# Nanobody design against a Phlebotominae cystatin domain-containing protein

Target, a cystatin domain-containing protein from Phlebotominae: MSSPSAPPSEQGIPGGHKHFQHEADEKFLALIEEQRENINGLVGGKFKLKKIVHVTKQVVSGILYHITAEFEGENQPAKFTFKLIDKPWDQPQERVFEHQRVE

Starting nanobody, numbered sequentially along the chain: QVQLVESGGGLVQAGGSLRLSCAASGFTGSILLVHWYRQAPGKEREWVAAIFMDDGTTHYADSVKGRFTISRDNAKNTVYLQMNSLKPEDTAVYYCNVEAETGPGYILSYWGQGTQVTVSA

Modelled complex:
Amino acid sequence: MSSPSAPPSEQGIPGGHKHFQHEADEKFLALIEEQRENINGLVGGKFKLKKIVHVTKQVVSGILYHITAEFEGENQPAKFTFKLIDKPWDQPQERVFEHQRVE
Amino acid sequence: QVQLVESGGGLVQAGGSLRLSCAASGFTGSILLVHWYRQAPGKEREWVAAIFMDDGTTHYADSVKGRFTISRDNAKNTVYLQMNSLKPEDTAVYYCNVEAETGPGYILSYWGQGTQVTVSA
Repeated sequence: MSSPSAPPSEQGIPGGHKHFQHEADEKFLALIEEQRENINGLVGGKFKLKKIVHVTKQVVSGILYHITAEFEGENQPAKFTFKLIDKPWDQPQERVFEHQRVE
Repeated sequence: QVQLVESGGGLVQAGGSLRLSCAASGFTGSILLVHWYRQAPGKEREWVAAIFMDDGTTHYADSVKGRFTISRDNAKNTVYLQMNSLKPEDTAVYYCNVEAETGPGYILSYWGQGTQVTVSA
């Protein structure tokens, strides 16, 4: 009972991830609000998500979003990248992961 | 120009059946993943079913498993939702949501306008 033909990994997928116009996409915006506390917790909890700057997405075994975002911090703002996986048919334990500070 | 044309909604008595269609046209690249969502009055939009267009793999919400079947016709770029054994709690506006390649380096998400399904007791 293996997964369908969804790509095995980001690096193994023909075409890879591609640009996504996130600003008016109601599904994506609702996912961000649903996951807001998890996103803030992922980057350490001292930063609060402020603005999504750039998103690409990729169809895998679900929708994988690669997100660049600005966060408010106590002293200085920060910019992080992170991943968000959307699989409505599944309840994965971790939907946001693999963060990196980039500014 | 990309178009999504949803059809098949209507009024049906409990226990009845409806078949919804989502016909896609004007896409310059491949349609990759199609979902059906629904939204009842006063409730948040709820995911119902999904189909991968490349291999036909399907997934369903627990509330509809065994009653609803999502299927595809790749030649027509059309996805169907066969809804059997309908219940009053299935009453909602049903939306088609398409993930597609739409230009070099782009994957975009598209929504239909919705089709009303009303199930009377």

All structures and outcomes here were predicted by a computational model, and none was measured.

## CDR3 and the target's lysine pair

The first design carried D55E/E99Y. Binder D55, in CDR2, had no lasting contact, while E99 in CDR3 formed salt bridges with target K27 and K57 and rested against I63. Put simply, the mutations were predicted to make the binder stick far less tightly than the starting nanobody, which remained the current lead. No reliable complex emerged. Losing the acid between the lysines was a likely cause, though the mutations were not separated.

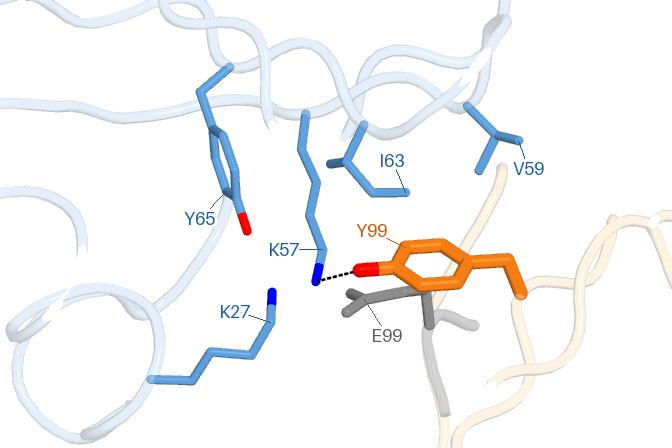
E99Y with target K27, K57, V59, I63 and Y65, showing the old side chain in gray, the new one in orange and target residues in blue. Here and below, any dashes link polar atoms that lie close in one sampled model; the description keeps to bonds found in a majority of the models.

A50S/S109M changed binder A50 in CDR2, which lay against target W89, and S109 in CDR3, which only grazed target F20, D25 and K57. In this variant, modelled binding was far weaker than in the current lead. The binder could not be placed with confidence. A hydroxyl beside the tryptophan or a long nonpolar chain among charged residues may have been unsuitable.

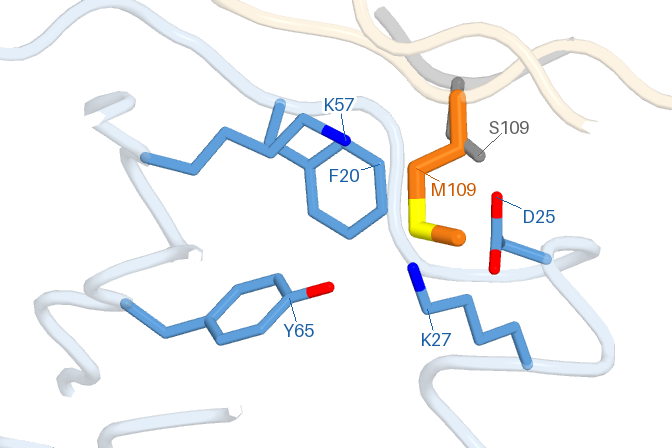
S109M laid onto the earlier pose, with target F20, D25, K27, K57 and Y65.

L32R/S109Y replaced binder L32, a CDR1 residue touching target V59, along with the loosely engaged S109. So altered, the binder was expected to bind far less readily than the current lead. It had no dependable pose to inspect, but a charge against valine and a bulky ring near the lysines were both plausible liabilities.

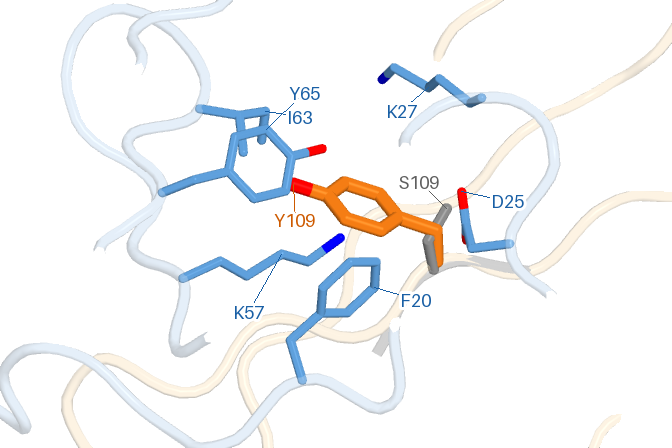
S109Y laid onto the earlier pose, with target F20, D25, K27, K57, I63 and Y65.

## The W89 patch and the CDR3 edge

F52Y added a hydroxyl to binder F52, the CDR2 ring lying against target V59, S61 and W89. For this variant, the computed interface bound worse than the current lead's. Y52 kept target V59 and W89, lost S61, and hydrogen-bonded to the backbone of V60 and G62. The contacts did not clearly explain the decline, although new hydrogen bonds do not always repay the cost of removing a hydroxyl from water.

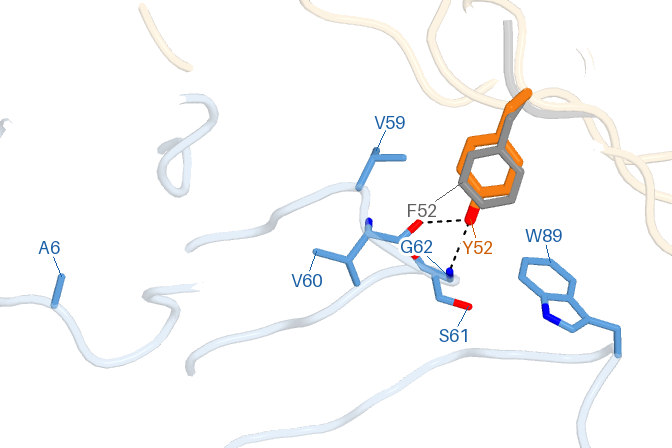
F52Y with target V59, V60, S61, G62 and W89.

G105N/S109D altered CDR3, where binder G105 shared a backbone hydrogen bond with target H19 and S109 skimmed target F20, D25 and K57. Against the current lead, predicted binding was stronger, and both mutations were carried forward. N105 preserved the backbone bond, and D109 formed a salt bridge with target K57 despite the like charge of nearby D25. Binder N97 also settled against target K27, and binder P104 gained a backbone hydrogen bond to target K18. The salt bridge offered a plausible explanation, but neither mutation was tested alone.

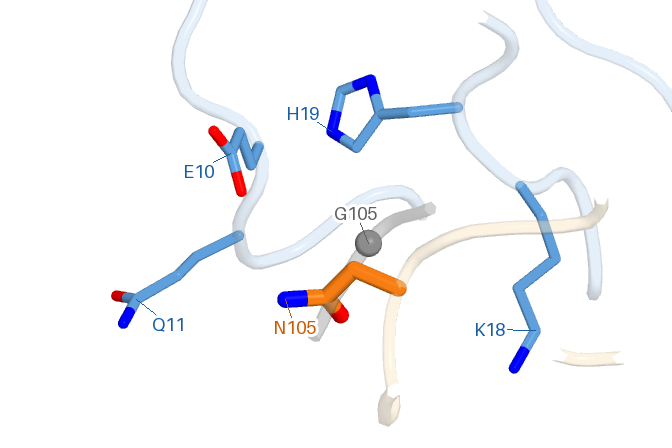
G105N with target E10, Q11, K18 and H19.

F52W/N97H enlarged binder F52, on target V59, S61 and W89, and replaced CDR3 residue N97, which touched and hydrogen-bonded to target K27. In short, the model had this binder sticking far less tightly than the current lead. W52 traded target S61 for G62, and H97 touched the lysine without a hydrogen bond. Binder L32 lost target V59, while framework residues Y37 and R45 lost target K27 and the E26 salt bridge, respectively. Such scattered losses suggested that the larger side chains had shifted the binder.

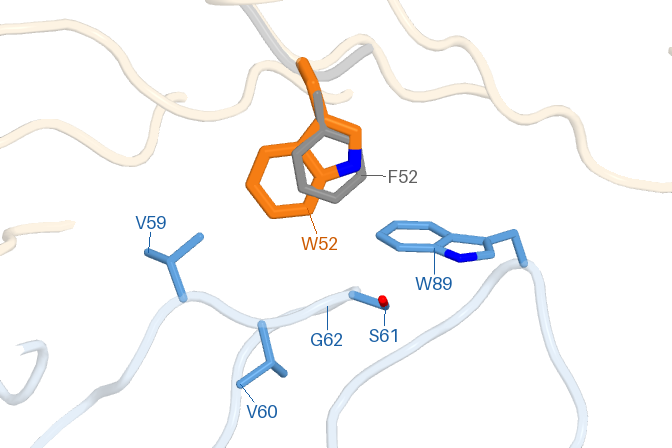
F52W with target V59, V60, S61, G62 and W89.

H59L replaced a CDR2 histidine that leaned on target W89. In this variant, the predicted association was weaker than in the current lead. L59 still touched the tryptophan. Binder L33 reached target V59 and binder E101 paired with target K18, but P104 lost its backbone bond to that lysine. These exchanges gave no clear explanation; a flat, polar group may have suited the tryptophan better than a branched aliphatic one.

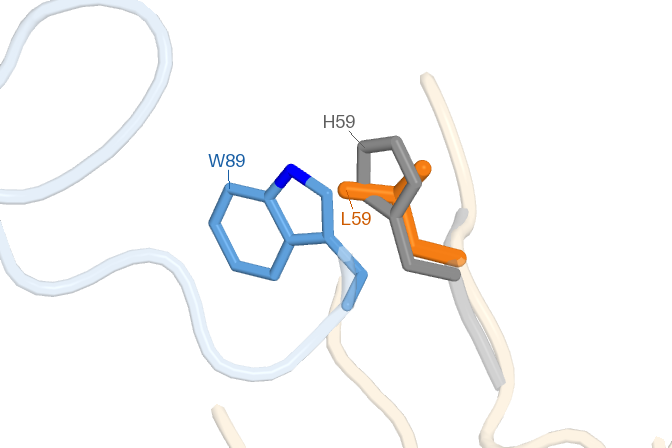
H59L with target W89.

## CDR3 along target K18 to K27 and K57

E99D shortened the binder acid that bridged target K27 and K57 and touched I63. With this mutation, the binder was predicted to bind more readily, and it became the current lead. D99 kept the salt bridges, though it did not touch I63 in this model. Binder E101 gained a salt bridge to target K18, and binder D109 came against target K27. The shorter acid probably held the same charge pairing with less flexibility, or let the loop sit closer.

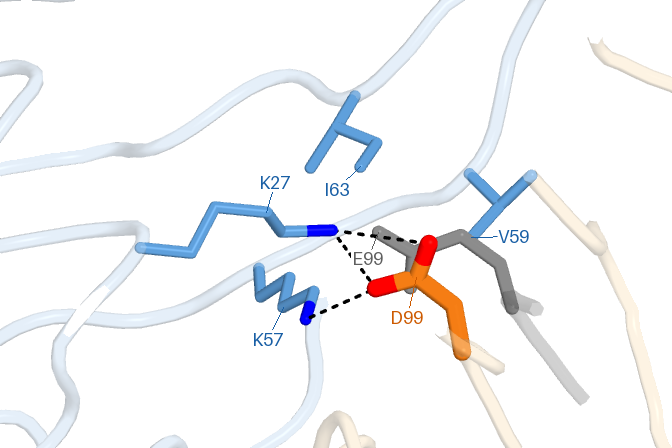
E99D with target K27, K57, V59 and I63.

N97D/P104M changed binder N97, hydrogen-bonded to target K27, and P104 in CDR3, whose backbone bonded to target K18. The modelled interface of this variant bound far worse than the current lead's. D97 made a salt bridge with K27, whereas M104 scarcely reached K18. Another acid may have been unfavorable near binder D99 and D109, or removing proline may have loosened the loop.

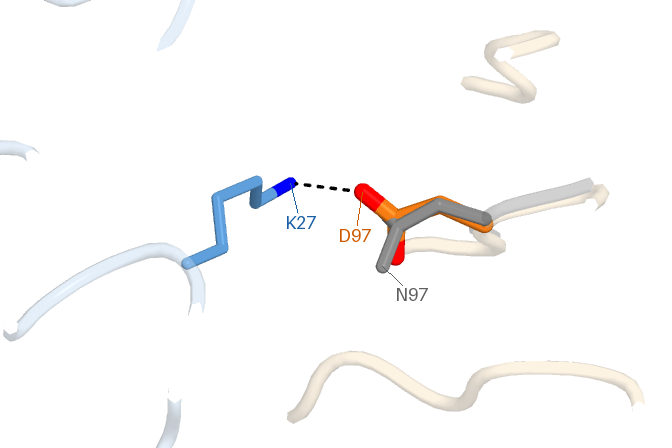
N97D with target K27.

N105G/L108I restored glycine at one CDR3 position and introduced isoleucine at another. In the current lead, binder N105 touched target E10 and Q11 and bonded to the backbones of G12 and H19, while binder L108 rested on target F20 and Q21. Compared with that lead, computed binding was far weaker. G105 kept only the H19 bond, I108 merely brushed target F20 and K57, and binder Y106 lost target Q21. Both mutations thinned the contacts, so either could have contributed.

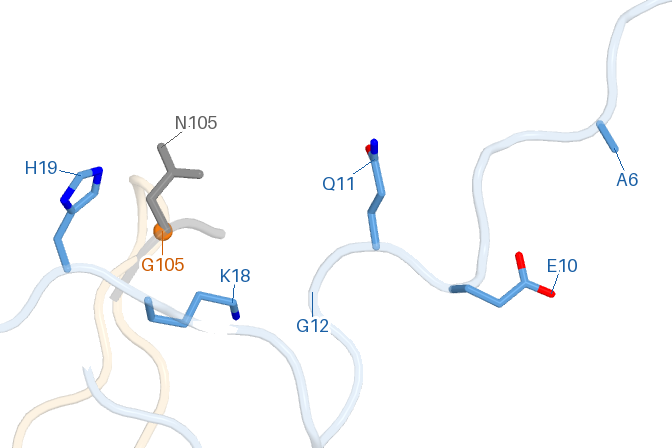
N105G with target E10, Q11, G12, K18 and H19.

P104K/D109Q replaced binder P104, with its backbone bond to target K18, and D109, which paired with target K57, touched K27 and lay near D25. Put simply, the pair was expected to make the binder hold far less tightly than the current lead. K104 hardly touched K18. Q109 lay against target F20 and hydrogen-bonded to D25 and K27, and binder Y37 also bonded to K27. However, position 109 lost its salt bridge, binder D99 lost its bridge to K27, and binder N97 no longer nestled against that lysine. Neutral hydrogen bonds may have been a poor substitute for charge pairing, though the added lysine could also have hurt.

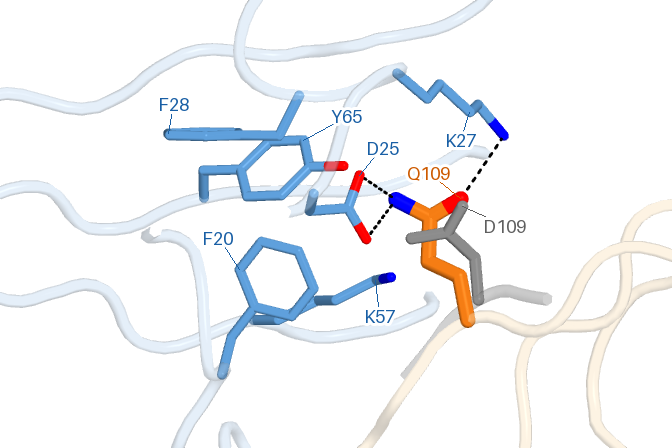
D109Q with target F20, D25, K27, F28, K57 and Y65.

F52R/D109W exchanged the binder ring on target V59, S61 and W89 for a cation, and the acid paired with target K57 for a large ring. In this variant, predicted binding was far weaker than in the current lead. No trustworthy arrangement was found, plausibly because a hydrophobic patch and a charged patch had each lost a matching partner.

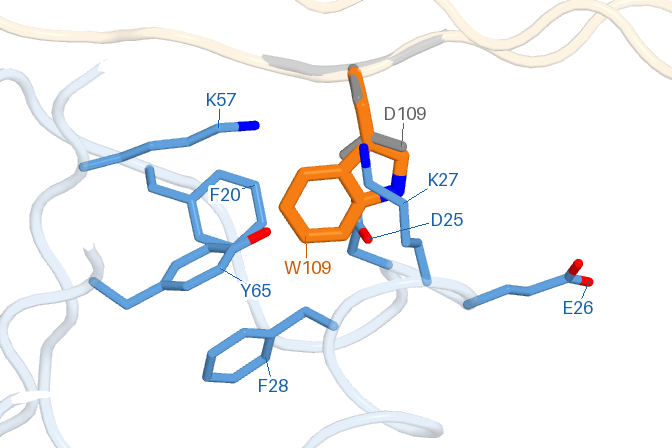
D109W laid onto the earlier pose, with target F20, D25, E26, K27, F28, K57 and Y65.

N105Y/Y106R changed CDR3 neighbors: binder N105 contacted target E10, Q11, G12 and H19, and binder Y106 lay on target H19 and Q21. The resulting binder was computed to bind far less readily than the current lead. Y105 kept the H19 backbone bond and touched G12 but lost E10 and Q11, while R106 retained only H19. The lost contacts, or added positive charge near target K18, may have been responsible.

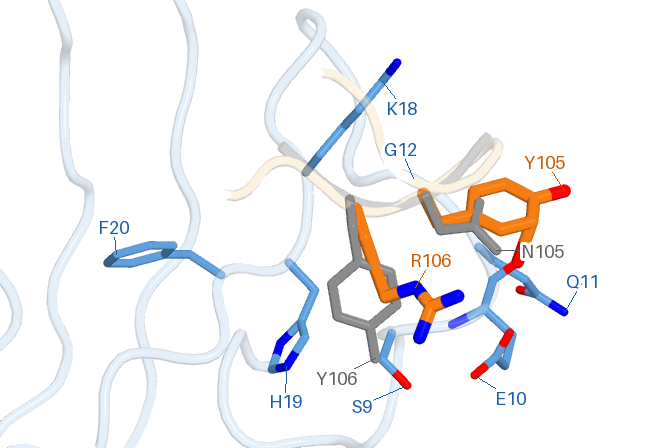
N105Y/Y106R with target S9, E10, Q11, G12, K18, H19 and F20.

## Around target V59 and Q21

I107K put a charge at binder I107, a CDR3 residue that sat against target K18, K57 and V59 and shared a backbone bond with H19. For this variant, the interface was predicted to bind far worse than the current lead's. The model could not settle on a complex. A lysine here was probably repelled by the target lysines and poorly matched to the valine.

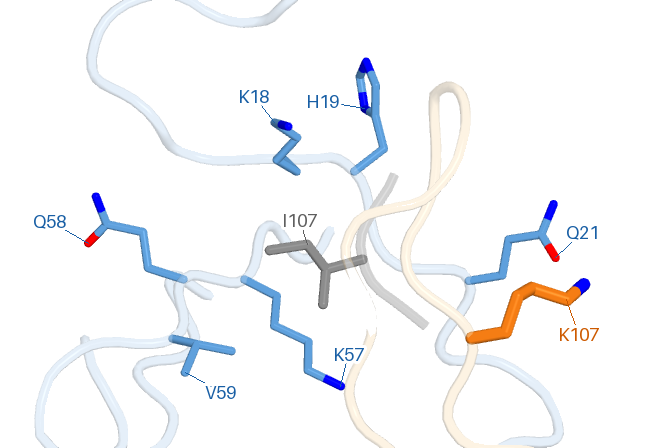
I107K laid onto the earlier pose, with target K18, H19, Q21, K57, Q58 and V59.

F52Y/L108E changed binder F52, on target V59, S61 and W89, together with binder L108, on target F20 and Q21. Set against the current lead, modelled binding was stronger, and both mutations were kept. Y52 again bonded to the backbone of target V60 and G62. E108 retained the leucine's contacts and added hydrogen bonds to the side chain and backbone of target Q21, which binder Y106 no longer touched. Since F52Y alone had fared worse, L108E was the likelier source of the gain, but it was never isolated and the lead had changed in between.

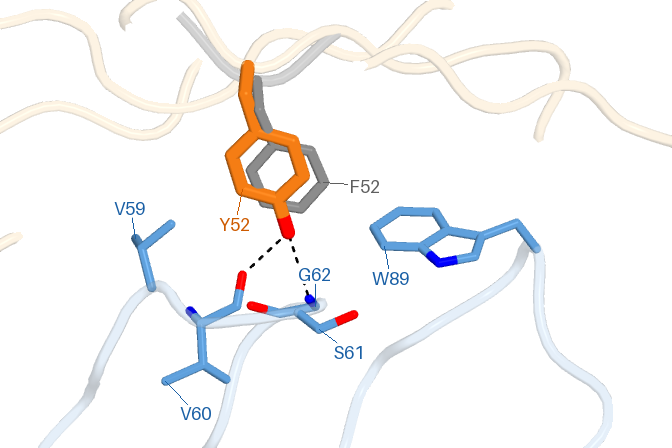
F52Y with target V59, V60, S61, G62 and W89.

D99Y/E108R replaced binder D99, which bridged target K27 and K57 and now touched I63, and binder E108, which engaged target F20 and Q21. In brief, the prediction was a binder that stuck far less tightly than the current lead. There was no convincing pose, as in the earlier design with Y99. Removing acids and adding arginine likely left CDR3 mismatched to this lysine-rich surface.

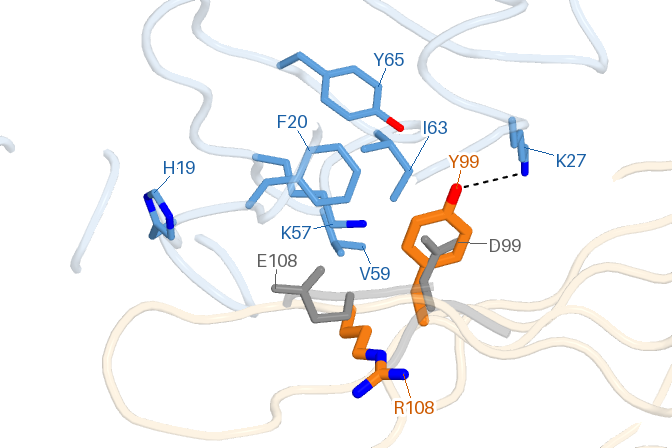
D99Y/E108R with target H19, F20, K27, K57, V59, I63 and Y65.

L33I/I107E altered binder L33 in CDR1, which touched target V59 and I63, and binder I107, which contacted target K18, H19, K57 and V59. In this variant, the computed association was far weaker than in the current lead. I33 kept only I63, and E107 just grazed target Q21. Binder E108 lost target F20 and its hydrogen bonds to Q21. Together with I107K, this suggested that position 107 needed a hydrophobic side chain despite the nearby lysines, though L33I may have shared the blame.

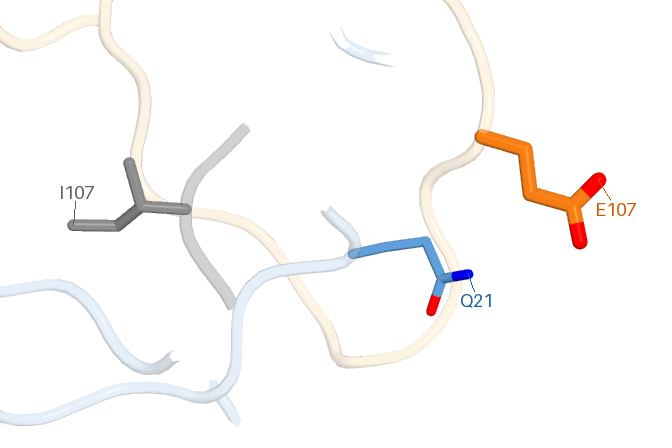
I107E with target Q21, the old binder laid onto the new pose.

## CDR1 and CDR2 beside target I63 and W89

H59R replaced the binder histidine beside target W89. With arginine there, the binder was expected to bind about as before, and the current lead was retained. R59 still lay on the tryptophan. Binder Y106 regained target Q21, while binder A50 and I107 lost target W89 and V59, respectively. Arginine's flat, polar end may have stood in for histidine in a way leucine could not.

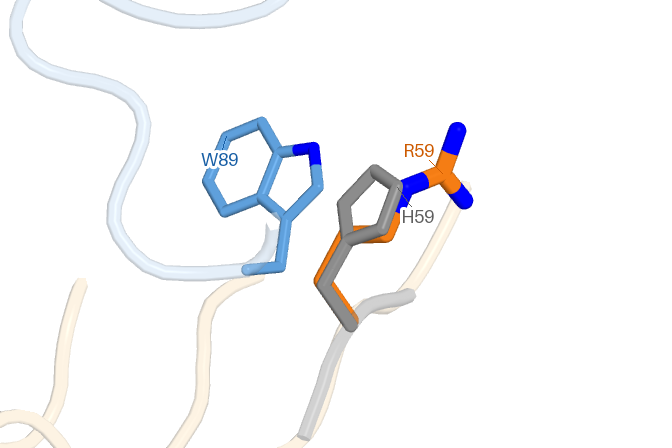
H59R with target W89.

L32W/L33F enlarged the CDR1 leucines, both of which touched target V59, with L33 also reaching target I63. For this variant, the modelled interface bound worse than the current lead's. W32 spread over target K18, K57, Q58, V59 and I63, and F33 met target G62, I63 and W89. Meanwhile, binder Y52 lost W89 and its bonds to the target backbone. The new rings appeared to gain their contacts at the expense of CDR2.

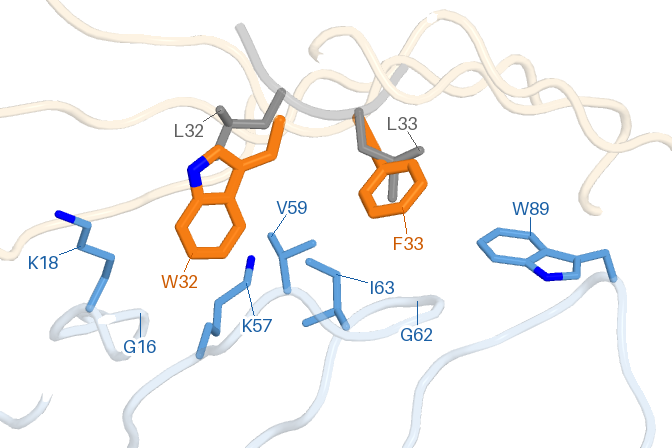
L32W/L33F with target G16, K18, K57, V59, G62, I63 and W89.

## The whole interface

The best design carried F52Y/E99D/G105N/L108E/S109D. It was predicted to bind far better than the starting nanobody, and its interface was modelled with confidence.

Final sequence: QVQLVESGGGLVQAGGSLRLSCAASGFTGSILLVHWYRQAPGKEREWVAAIYMDDGTTHYADSVKGRFTISRDNAKNTVYLQMNSLKPEDTAVYYCNVDAETGPNYIEDYWGQGTQVTVSA

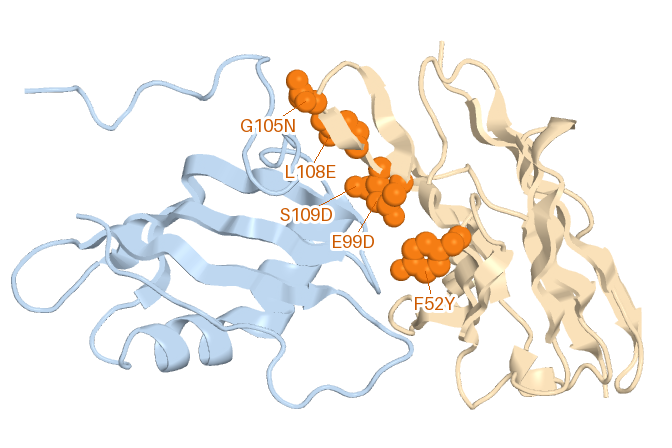
The final complex, with the target in pale blue, the binder in pale orange and side chains that differ from the start as orange spheres.

The predictions favored an acidic CDR3 around a hydrophobic anchor. Short acids at binder positions 99 and 109 faced target K27 and K57, binder E101 paired with target K18, and binder I107 rested on target V59. The backbones of binder N105 and I107 bonded to target H19, while polar side chains at 105 and 108 reached target E10 and Q21. The best design also retained binder N97, P104 and Y106.

On the hydrophobic side, the predictions favored leucines at binder positions 32 and 33, phenylalanine or tyrosine at 52 (tyrosine only in the design that also brought E108), and histidine or arginine at 59. Binder W47 and A50 completed the surroundings of target W89, and framework R45 paired with target E26.

The predictions argued against either charge at 107, removing the acids at 99 or 109, and larger rings at 32, 33 or 52, although most of that evidence came from paired mutations. New contacts were not enough when they displaced existing salt bridges or backbone hydrogen bonds.